# A nanobody interface with a Verticillium DUF4219 protein

The starting design was a 123-residue nanobody (VHH) that sat against its target, a DUF4219 domain-containing protein from Verticillium, through CDR2, the neighbouring framework and part of CDR3. All structures and outcomes described here were computed from models of the interface, not measured.

Target sequence: MATIAYEPLPQLRGPQNYRVWKARMHQVLASQGLIDRLQGNDSYYDSSAQHLDALALQAAEQRAFALLLASISDQVLERLLYLGWSSDSRNAFLLWKAVEELSARGML

Starting nanobody: EVQLVESGGGLVQPGGSLTLSCAASGFINKFSDYAWYRQAPGKKRELVAYIQQTMMEIYMDSVKGRFTISRDNAKNSVYLQMNSLRAEDTAVYYCAKGKYLGAHSRTRPAMYWGQGTLVTVSS

Structure prediction before any mutation:
């Protein structure tokens, strides 16, 4: 079985492949149990055992962000940076929404 | 430590407008982002709008085109302009300031919250 690192992720290049890229990335994240990282409503996570839950959530967040970033071409990334997107938060949800905004503005 | 004070809430008719303000004080991390969240009675606190230190703006779908977030880094302040208000916008609005996972603040202890300001949209 080929390693997952050998098979390339789908690559967002522009508006023509946006819908296919979005569908494929949704499946990639779902298959790894990461689809919840694309939800905006997990801001209320509050757990008495939250130290352990927080570490697991941080690892899932980092992995989801890395996968999304790796699936975005340099050209699209440059446009995100021009629009003001910053990787400082390293947040998968924010990146996902920023790509949607770029698409909605016709700027992919 | 960062302290956040929201202001500008109140009672407004449907279709009306309000501007919320949030002033940050104390030890200010200039690389932090700001966000507005809201919580209606019986509901979870939800993200309304987010603005990165680089001025990138993110909105929840239900407020796009009606609400505008902005920040003034010289005044350590963030604002939420709310237009075309609806009854479902009734909530306590919270200012938040943080870095990393801004929209998902539960996993990062550096996210600070204000005490909230009530917005009531009443027919």
């Amino acid at each position: 079985m080929a390693t997952i690192a050998y098979e390339p992720l789908p690559q967002l290049r522009g508006p023509q492949n946006y819908r296919v890229w979005k569908a494929r990335m949704h499946q990639v994240l779902a298959s790894q149990g990461l689809i919840d990282r694309l939800q905006g409503n997990d801001s209320y996570y509050d757990s008495s055992a939250q130290h352990l839950d927080a570490l697991a959530l941080q690892a899932a967040e980092q992995r989801a962000f890395a996968l999304l970033l790796a699936s975005i071409s340099d050209q699209v990334l440059e446009r995100l940076l021009y629009l003001g997107w910053s990787s400082d938060s390293r947040n998968a949800f924010l990146l996902w929404k920023a790509v949607e905004e770029l698409s909605a503005r016709g700027m992919l | 430590e960062v302290q956040l004070v929201e202001s500008g809430g109140g009672l407004v008719q449907p279709g009306g407008s309000l501007t919320l303000s949030c002033a940050a004080s104390g030890f200010i991390n200039k690389f932090s982002d700001y966000a507005w969240y809201r919580q209606a009675p019986g509901k979870k606190r939800e993200l309304v709008a987010y603005i990165q230190q680089t001025m990138m703006e993110i909105y929840m779908d239900s407020v796009k085109g009606r609400f505008t977030i902005s920040r003034d880094n010289a005044k350590n302040s963030v604002y939420l302009q709310m237009n075309s208000l609806r009854a479902e916008d009734t909530a306590v609005y919270y200012c938040a300031k943080g870095k990393y996972l801004g929209a998902h603040s539960r996993t990062r202890p550096a996210m600070y919250w204000g005490q909230g300001t009530l917005v009531t949209v009443s027919s």

Numbering is sequential along each chain and follows no antibody scheme. Residues belong to the nanobody unless identified as the target's.

In CDR2, Gln52 and Thr54 formed hydrogen bonds to the backbone of a target loop, at Ser86 and Gly84 respectively. Met56 lay among target Leu83, Gly84, Trp85, Ala98 and Glu101. Along a target helix, Tyr50 rested on target Leu94, and Ile58 covered target Leu94, Lys97 and Ala98.

In the framework, Arg45 met target Tyr44 and Leu47 met target Phe93. Asp61 formed a salt bridge with target Lys97, and Lys64 paired with target Glu101 while lying near the like charge of target Lys97. From CDR3, Tyr100 touched target Ser89, and His104 and Arg106 hydrogen-bonded to the target backbone at Gln39 and Tyr44 respectively.

## Position 52 and the target loop around Trp85

The mutant with methionine in place of Gln52 was predicted to bind worse than the starting design, which remained the running best. It could not be placed reliably on the target. Methionine is similar to glutamine in length but has no amide, so losing the hydrogen bond to target Ser86 without compensation was a plausible cause.

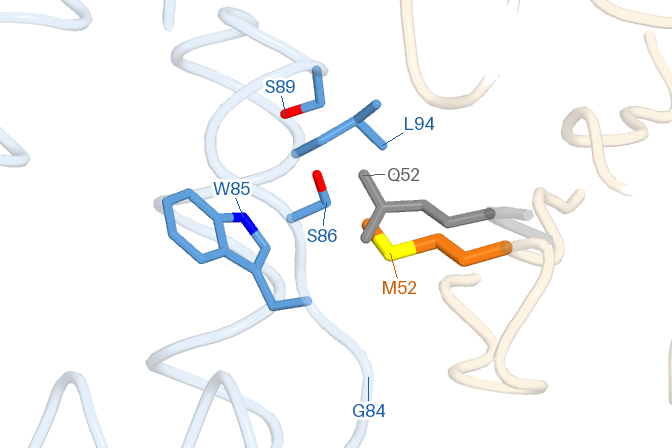
Methionine (orange, new) in place of Gln52 (gray, old), with target Gly84, Trp85, Ser86, Ser89 and Leu94 in blue. Throughout, dashed lines are the polar contacts of just the one model drawn; the text goes by what most predictions agree on, which may be fewer bonds.

With tyrosine in place of Gln52, the nanobody was predicted to bind far better, and this mutant became the running best. The hydrogen bond to target Ser86 gave way to packing against target Trp85. The pose also shifted, so that framework Gln39 gained a hydrogen bond to target Asp46, and the backbone of Leu47 bonded to that of target Gly40. A broad, rigid ring probably suited the surface around the tryptophan, although the new framework bonds may have supplied part of the gain.

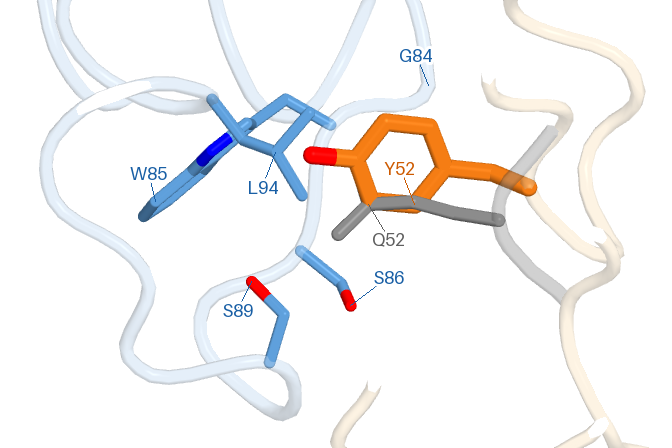
Tyrosine in place of Gln52, shown with target Gly84, Trp85 and Ser86.

A mutant combining asparagine in place of Tyr52, histidine in place of Tyr100 and isoleucine in place of Arg106 was far inferior to the running best by the score. Asn52 hydrogen-bonded to the backbone of target Gly84 but gave up the packing against target Trp85. His100, like the tyrosine before it, only grazed the target, while Ile106 found new contacts with target Tyr45 and Ala54. As the pose moved, Gln39 lost its bond to target Asp46, Thr54 switched its bond from target Gly84 to Leu83, and Met56 left target Gly84. Removal of the ring at position 52 may have outweighed the new contacts, but the changes were not tested separately.

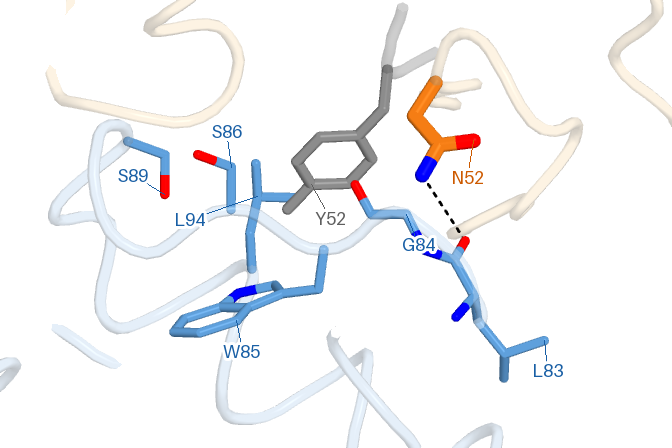
Asparagine in place of Tyr52, shown with target Leu83, Gly84, Trp85 and Ser86.

Threonine in place of Tyr52 gave a mutant that was predicted to bind far worse, so tyrosine stayed. No dependable arrangement of the complex emerged. This single change showed how much rested on position 52, where a short, branched side chain presumably could not cover target Trp85 as the ring had.

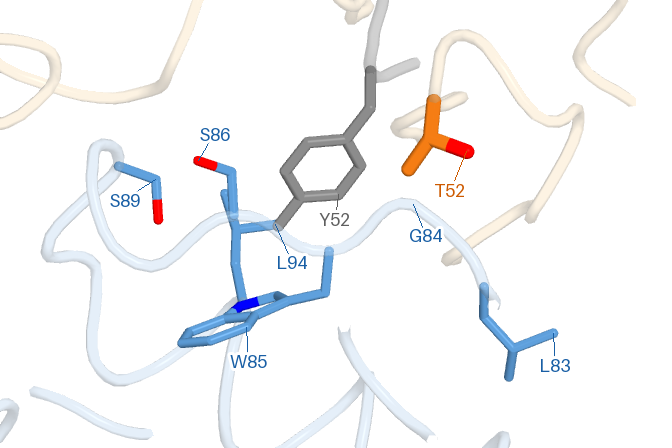
Threonine in place of Tyr52, beside the target segment from Leu83 to Ser86.

## CDR2 and CDR3 at the target's loop and helix

Arginine in place of Tyr50 was far inferior by the score and was not kept. The tyrosine had rested against target Leu94, whereas the mutant's position on the target was uncertain. A flexible, charged side chain was probably a poor partner for the nonpolar leucine.

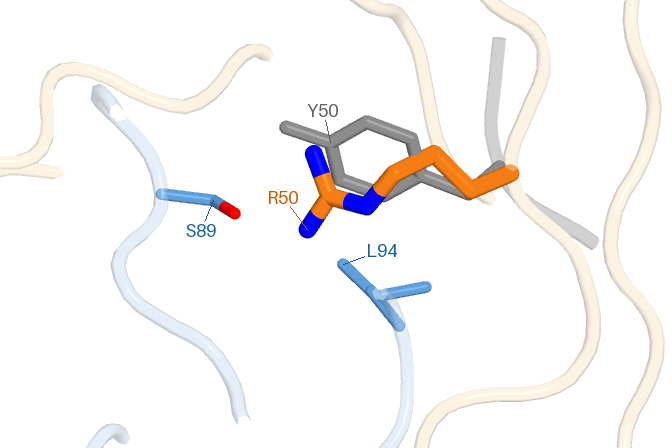
Arginine in place of Tyr50, with target Ser89 and Leu94.

The mutant carrying proline in place of Tyr50 was predicted to bind far worse than the running best, and it too lacked a trustworthy pose. Proline offers much less surface to lay against target Leu94. It also restricts the backbone and removes a hydrogen-bond donor, which may have distorted the start of CDR2.

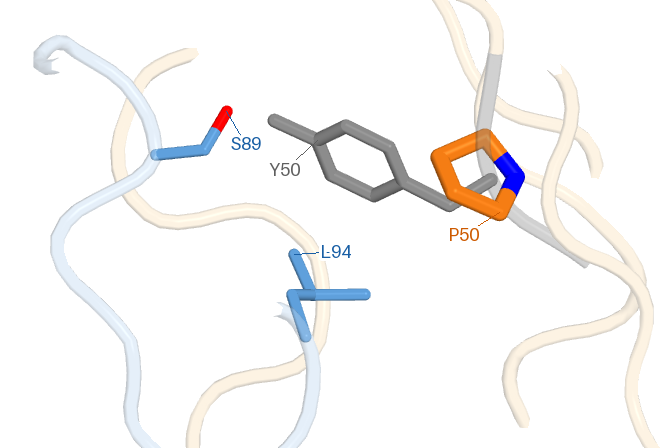
Proline in place of Tyr50, with target Ser89 and Leu94.

Together, phenylalanine in place of Tyr52, tryptophan in place of Leu101 and tyrosine in place of His104 were inferior by the score, and none was retained. Phe52 preserved the contact with target Trp85. The larger CDR3 side chains added little: position 101 still had no lasting partner, and Tyr104 only brushed target Arg90. The pose shifted, and the bond between Gln39 and target Asp46 was lost. A role for the tyrosine hydroxyl at position 52 was possible, but the CDR3 changes could equally have been responsible.

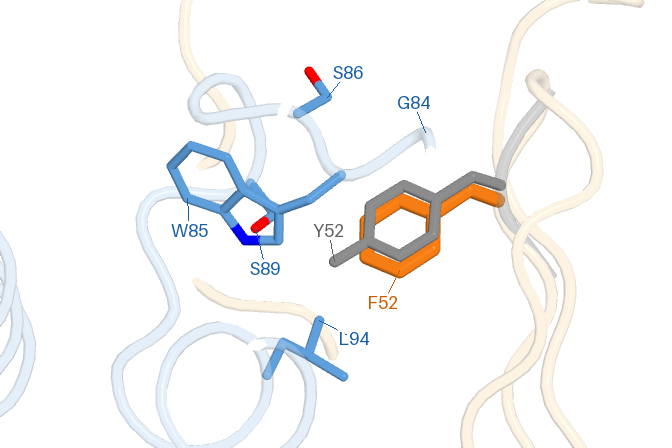
Phenylalanine in place of Tyr52, shown with target Gly84, Trp85 and Ser86.

With isoleucine in place of Met56, the nanobody was predicted to bind far worse, and methionine was kept. Met56 had reached between target Leu83, Gly84 and Trp85 on one side and target Ala98 and Glu101 on the other. The mutant gave no reliable structure for comparison. Because both residues are hydrophobic, the result suggested a need for shape, with a long, unbranched chain fitting where a shorter, branched one did not.

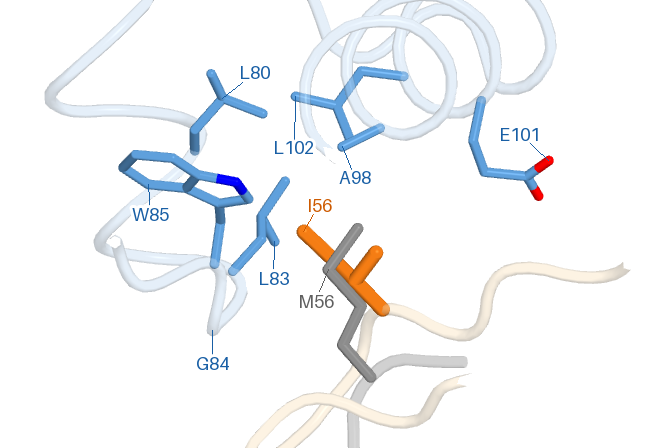
Isoleucine in place of Met56, among target Leu83, Gly84, Trp85, Ala98 and Glu101.

The mutant with arginine in place of Thr54, lysine in place of Ala103 and tyrosine in place of His104 was far inferior by the score, leaving the running best unchanged. Thr54 had sat against target Gly84 and bonded to its backbone, whereas Ala103 had only skimmed target Arg90 and His104 had no consistent partner. The mutant's contacts could not be established. Crowding of the target loop by the bulky arginine was one reasonable explanation, though no mutant isolated it.

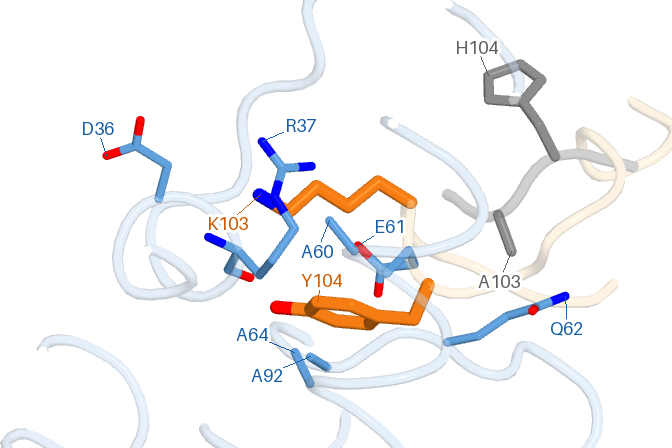
Tyrosine in place of His104 and lysine in place of Ala103, laid onto the earlier design's pose, with target residues including Asp36, Arg37, Glu61 and Ala92.

## CDR1, CDR3 and the edge of the interface

Serine in place of Phe31, asparagine in place of Lys99 and lysine in place of Gly102 gave a mutant that was predicted to bind better. It became the running best, carrying these changes along with Tyr52. Ser31 made a faint new contact with target Asp88, while positions 99 and 102 had no regular partner before or after. Elsewhere, framework Lys44 came to rest against target Asn41 and the backbone of Arg45 bonded to that of target Asp42, although Met56 lost contact with target Glu101. The benefit may therefore have been indirect, through the seating of the framework, and could not be assigned to any one change.

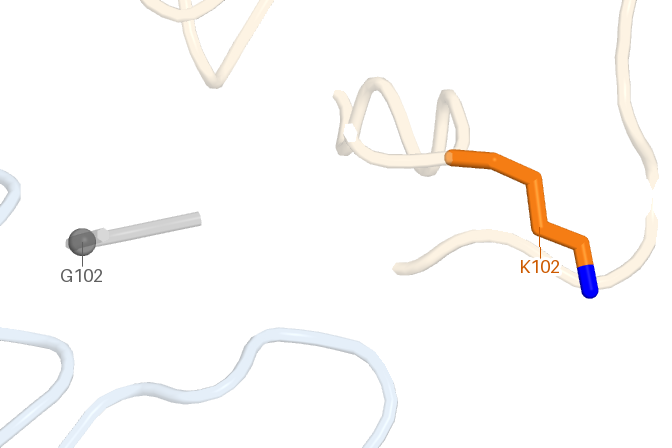
Lysine in place of Gly102, with the old binder laid onto the new pose and no target residue near enough to be drawn.

Asparagine in place of Lys102 was about level with the running best by the score and was not adopted. The lysine had made no sustained contact, and the asparagine only grazed target Arg90. A positive charge at this position thus appeared unnecessary.

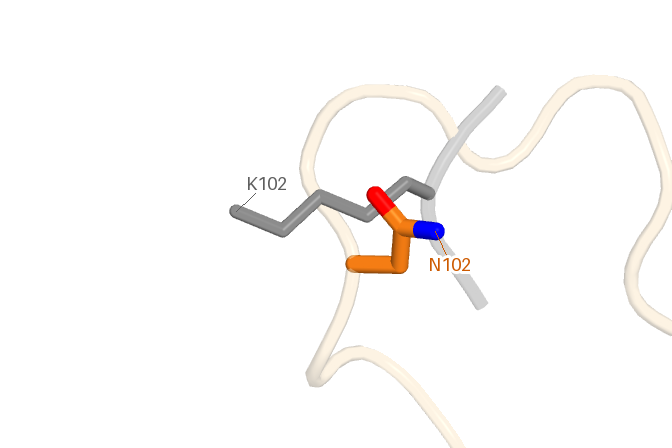
Asparagine in place of Lys102, with no target residue near enough to be drawn.

## The face over target Leu94 and the surrounding loops

A mutant with valine in place of Ile58, asparagine in place of Lys102 and alanine in place of Arg108 was predicted to bind far worse and was dropped. Valine, one carbon smaller, still met target Leu94 and Lys97 but no longer reached target Ala98. Positions 102 and 108 had no stable contact in either design. Since Asn102 alone had made little difference, suspicion fell on the other changes. Looser packing against the helix was the visible candidate, but an indirect effect of removing Arg108 could not be excluded.

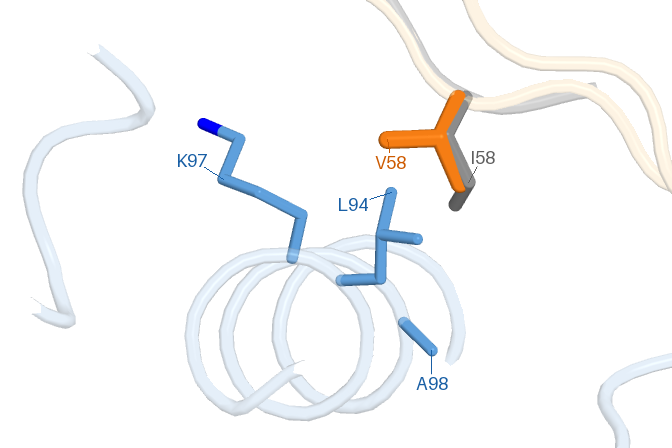
Valine in place of Ile58, with target Leu94, Lys97 and Ala98.

Asparagine in place of Ser31, phenylalanine in place of Tyr50 and arginine in place of Tyr52 were together far inferior by the score, and the running best stood. The mutant had no well-defined position on the target. Tyr52 had by then been lying against both target Trp85 and Ser86, and harm from losing its ring would agree with the threonine result. The changes beside target Asp88 and Leu94 may also have contributed.

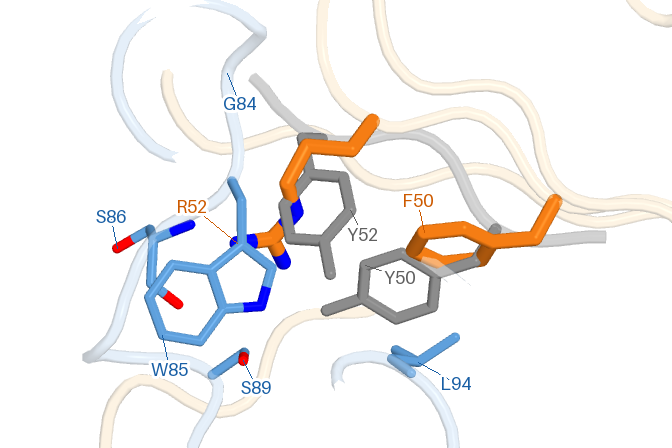
Arginine in place of Tyr52 and phenylalanine in place of Tyr50, with target Trp85, Ser86 and Leu94.

With tyrosine in place of Ser31, isoleucine in place of Tyr50 and asparagine in place of Arg106, the nanobody was predicted to bind far worse than the running best. Its pose was too uncertain to interpret. Ser31 had made only light contact with target Asp88, as had Arg106 with target Leu55 and Gln58, whereas Tyr50 had lain directly against target Leu94. Loss of that flat ring was a likely contributor, in line with the single changes at position 50, though isoleucine was not tested alone.

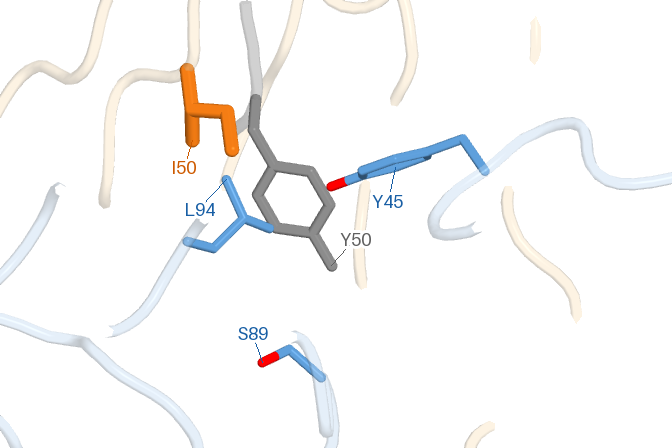
Isoleucine in place of Tyr50, with target Tyr45, Ser89 and Leu94.

The mutant with asparagine in place of Thr107 was predicted to bind about as well as the running best, which kept its threonine. Neither side chain engaged the target consistently, which probably explained why exchanging these small polar residues mattered little.

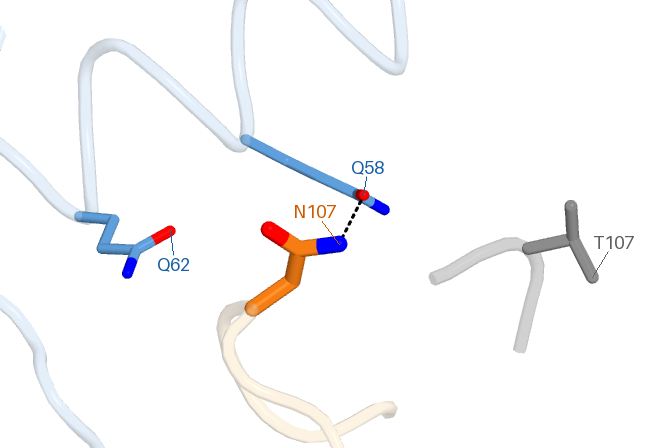
Asparagine in place of Thr107, with the old binder laid onto the new pose and target Gln58 and Gln62 drawn.

Phenylalanine in place of both Tyr50 and Tyr52, with lysine in place of Arg106, was far inferior by the score and was not carried forward. The rings kept their partners, Phe50 against target Leu94 and Phe52 against target Trp85 and Ser86. Lys106 lost the arginine's marginal contacts, however, and the pose shifted, breaking the backbone bond between Arg45 and target Asp42. The contacts at the changed positions did not explain so large a decline. The tyrosine hydroxyls or Arg106 may have helped to orient the nanobody.

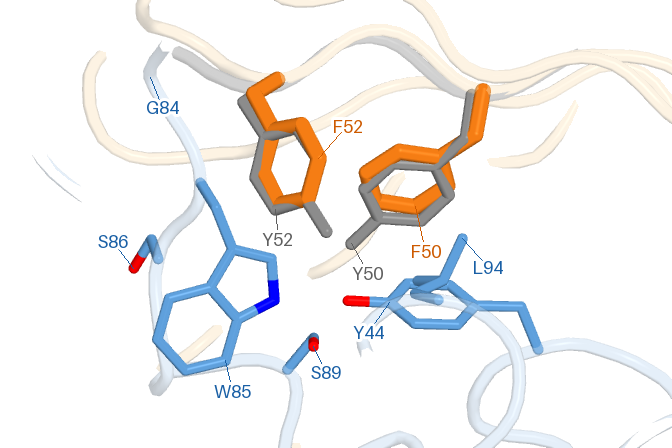
Phenylalanine in place of both Tyr52 and Tyr50, with target Tyr44, Trp85, Ser86 and Leu94.

## The interface as a whole

The best design overall carried serine in place of Phe31, tyrosine in place of Gln52, asparagine in place of Lys99 and lysine in place of Gly102. It was predicted to bind far better than the starting design, and its interface was modelled with moderate confidence.

Final nanobody: EVQLVESGGGLVQPGGSLTLSCAASGFINKSSDYAWYRQAPGKKRELVAYIYQTMMEIYMDSVKGRFTISRDNAKNSVYLQMNSLRAEDTAVYYCAKGNYLKAHSRTRPAMYWGQGTLVTVSS

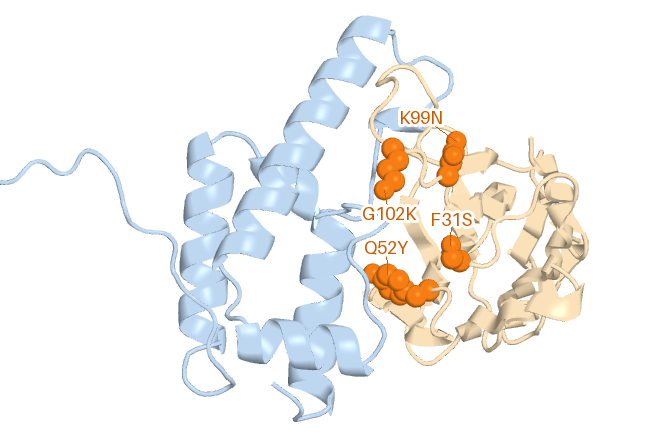
The whole final complex, with the target in pale blue, the binder in pale orange and the side chains that differ from the start as orange spheres.

The predictions favored a CDR2 fitted closely to the target's Gly84 to Ser86 loop and the helix bearing its Leu94 and Ala98. Single changes gave the clearest support to tyrosine at position 52 against target Trp85, tyrosine at 50 against target Leu94, and a long, flexible methionine at 56 between loop and helix. A small hydrogen-bonding threonine at 54 and an isoleucine at 58 that reached target Ala98 also appeared preferable, on the weaker evidence of combined changes.

The framework completed the modelled interface, although its residues were never varied. Asp61 and Lys64 complemented the charges of target Lys97 and Glu101, Leu47 covered target Phe93, and Trp113 joined Met111 of CDR3 against target Tyr45. Both improvements came with a new backbone hydrogen bond to the target's Gly40 to Asp42 loop, first from Leu47 and then from Arg45. In CDR3, Tyr100 lay against target Asp88 and Ser89, while positions 102 and 107 each tolerated asparagine.

The predictions disfavored nonaromatic replacements for Tyr50 or Tyr52 and a branched isoleucine at 56. Even phenylalanine at 50 or 52, tried only alongside other changes, appeared solely in mutants that were inferior by the score. The favored binder kept both tyrosines, Met56 and Ile58, in a pose that let its framework bond to the target's backbone.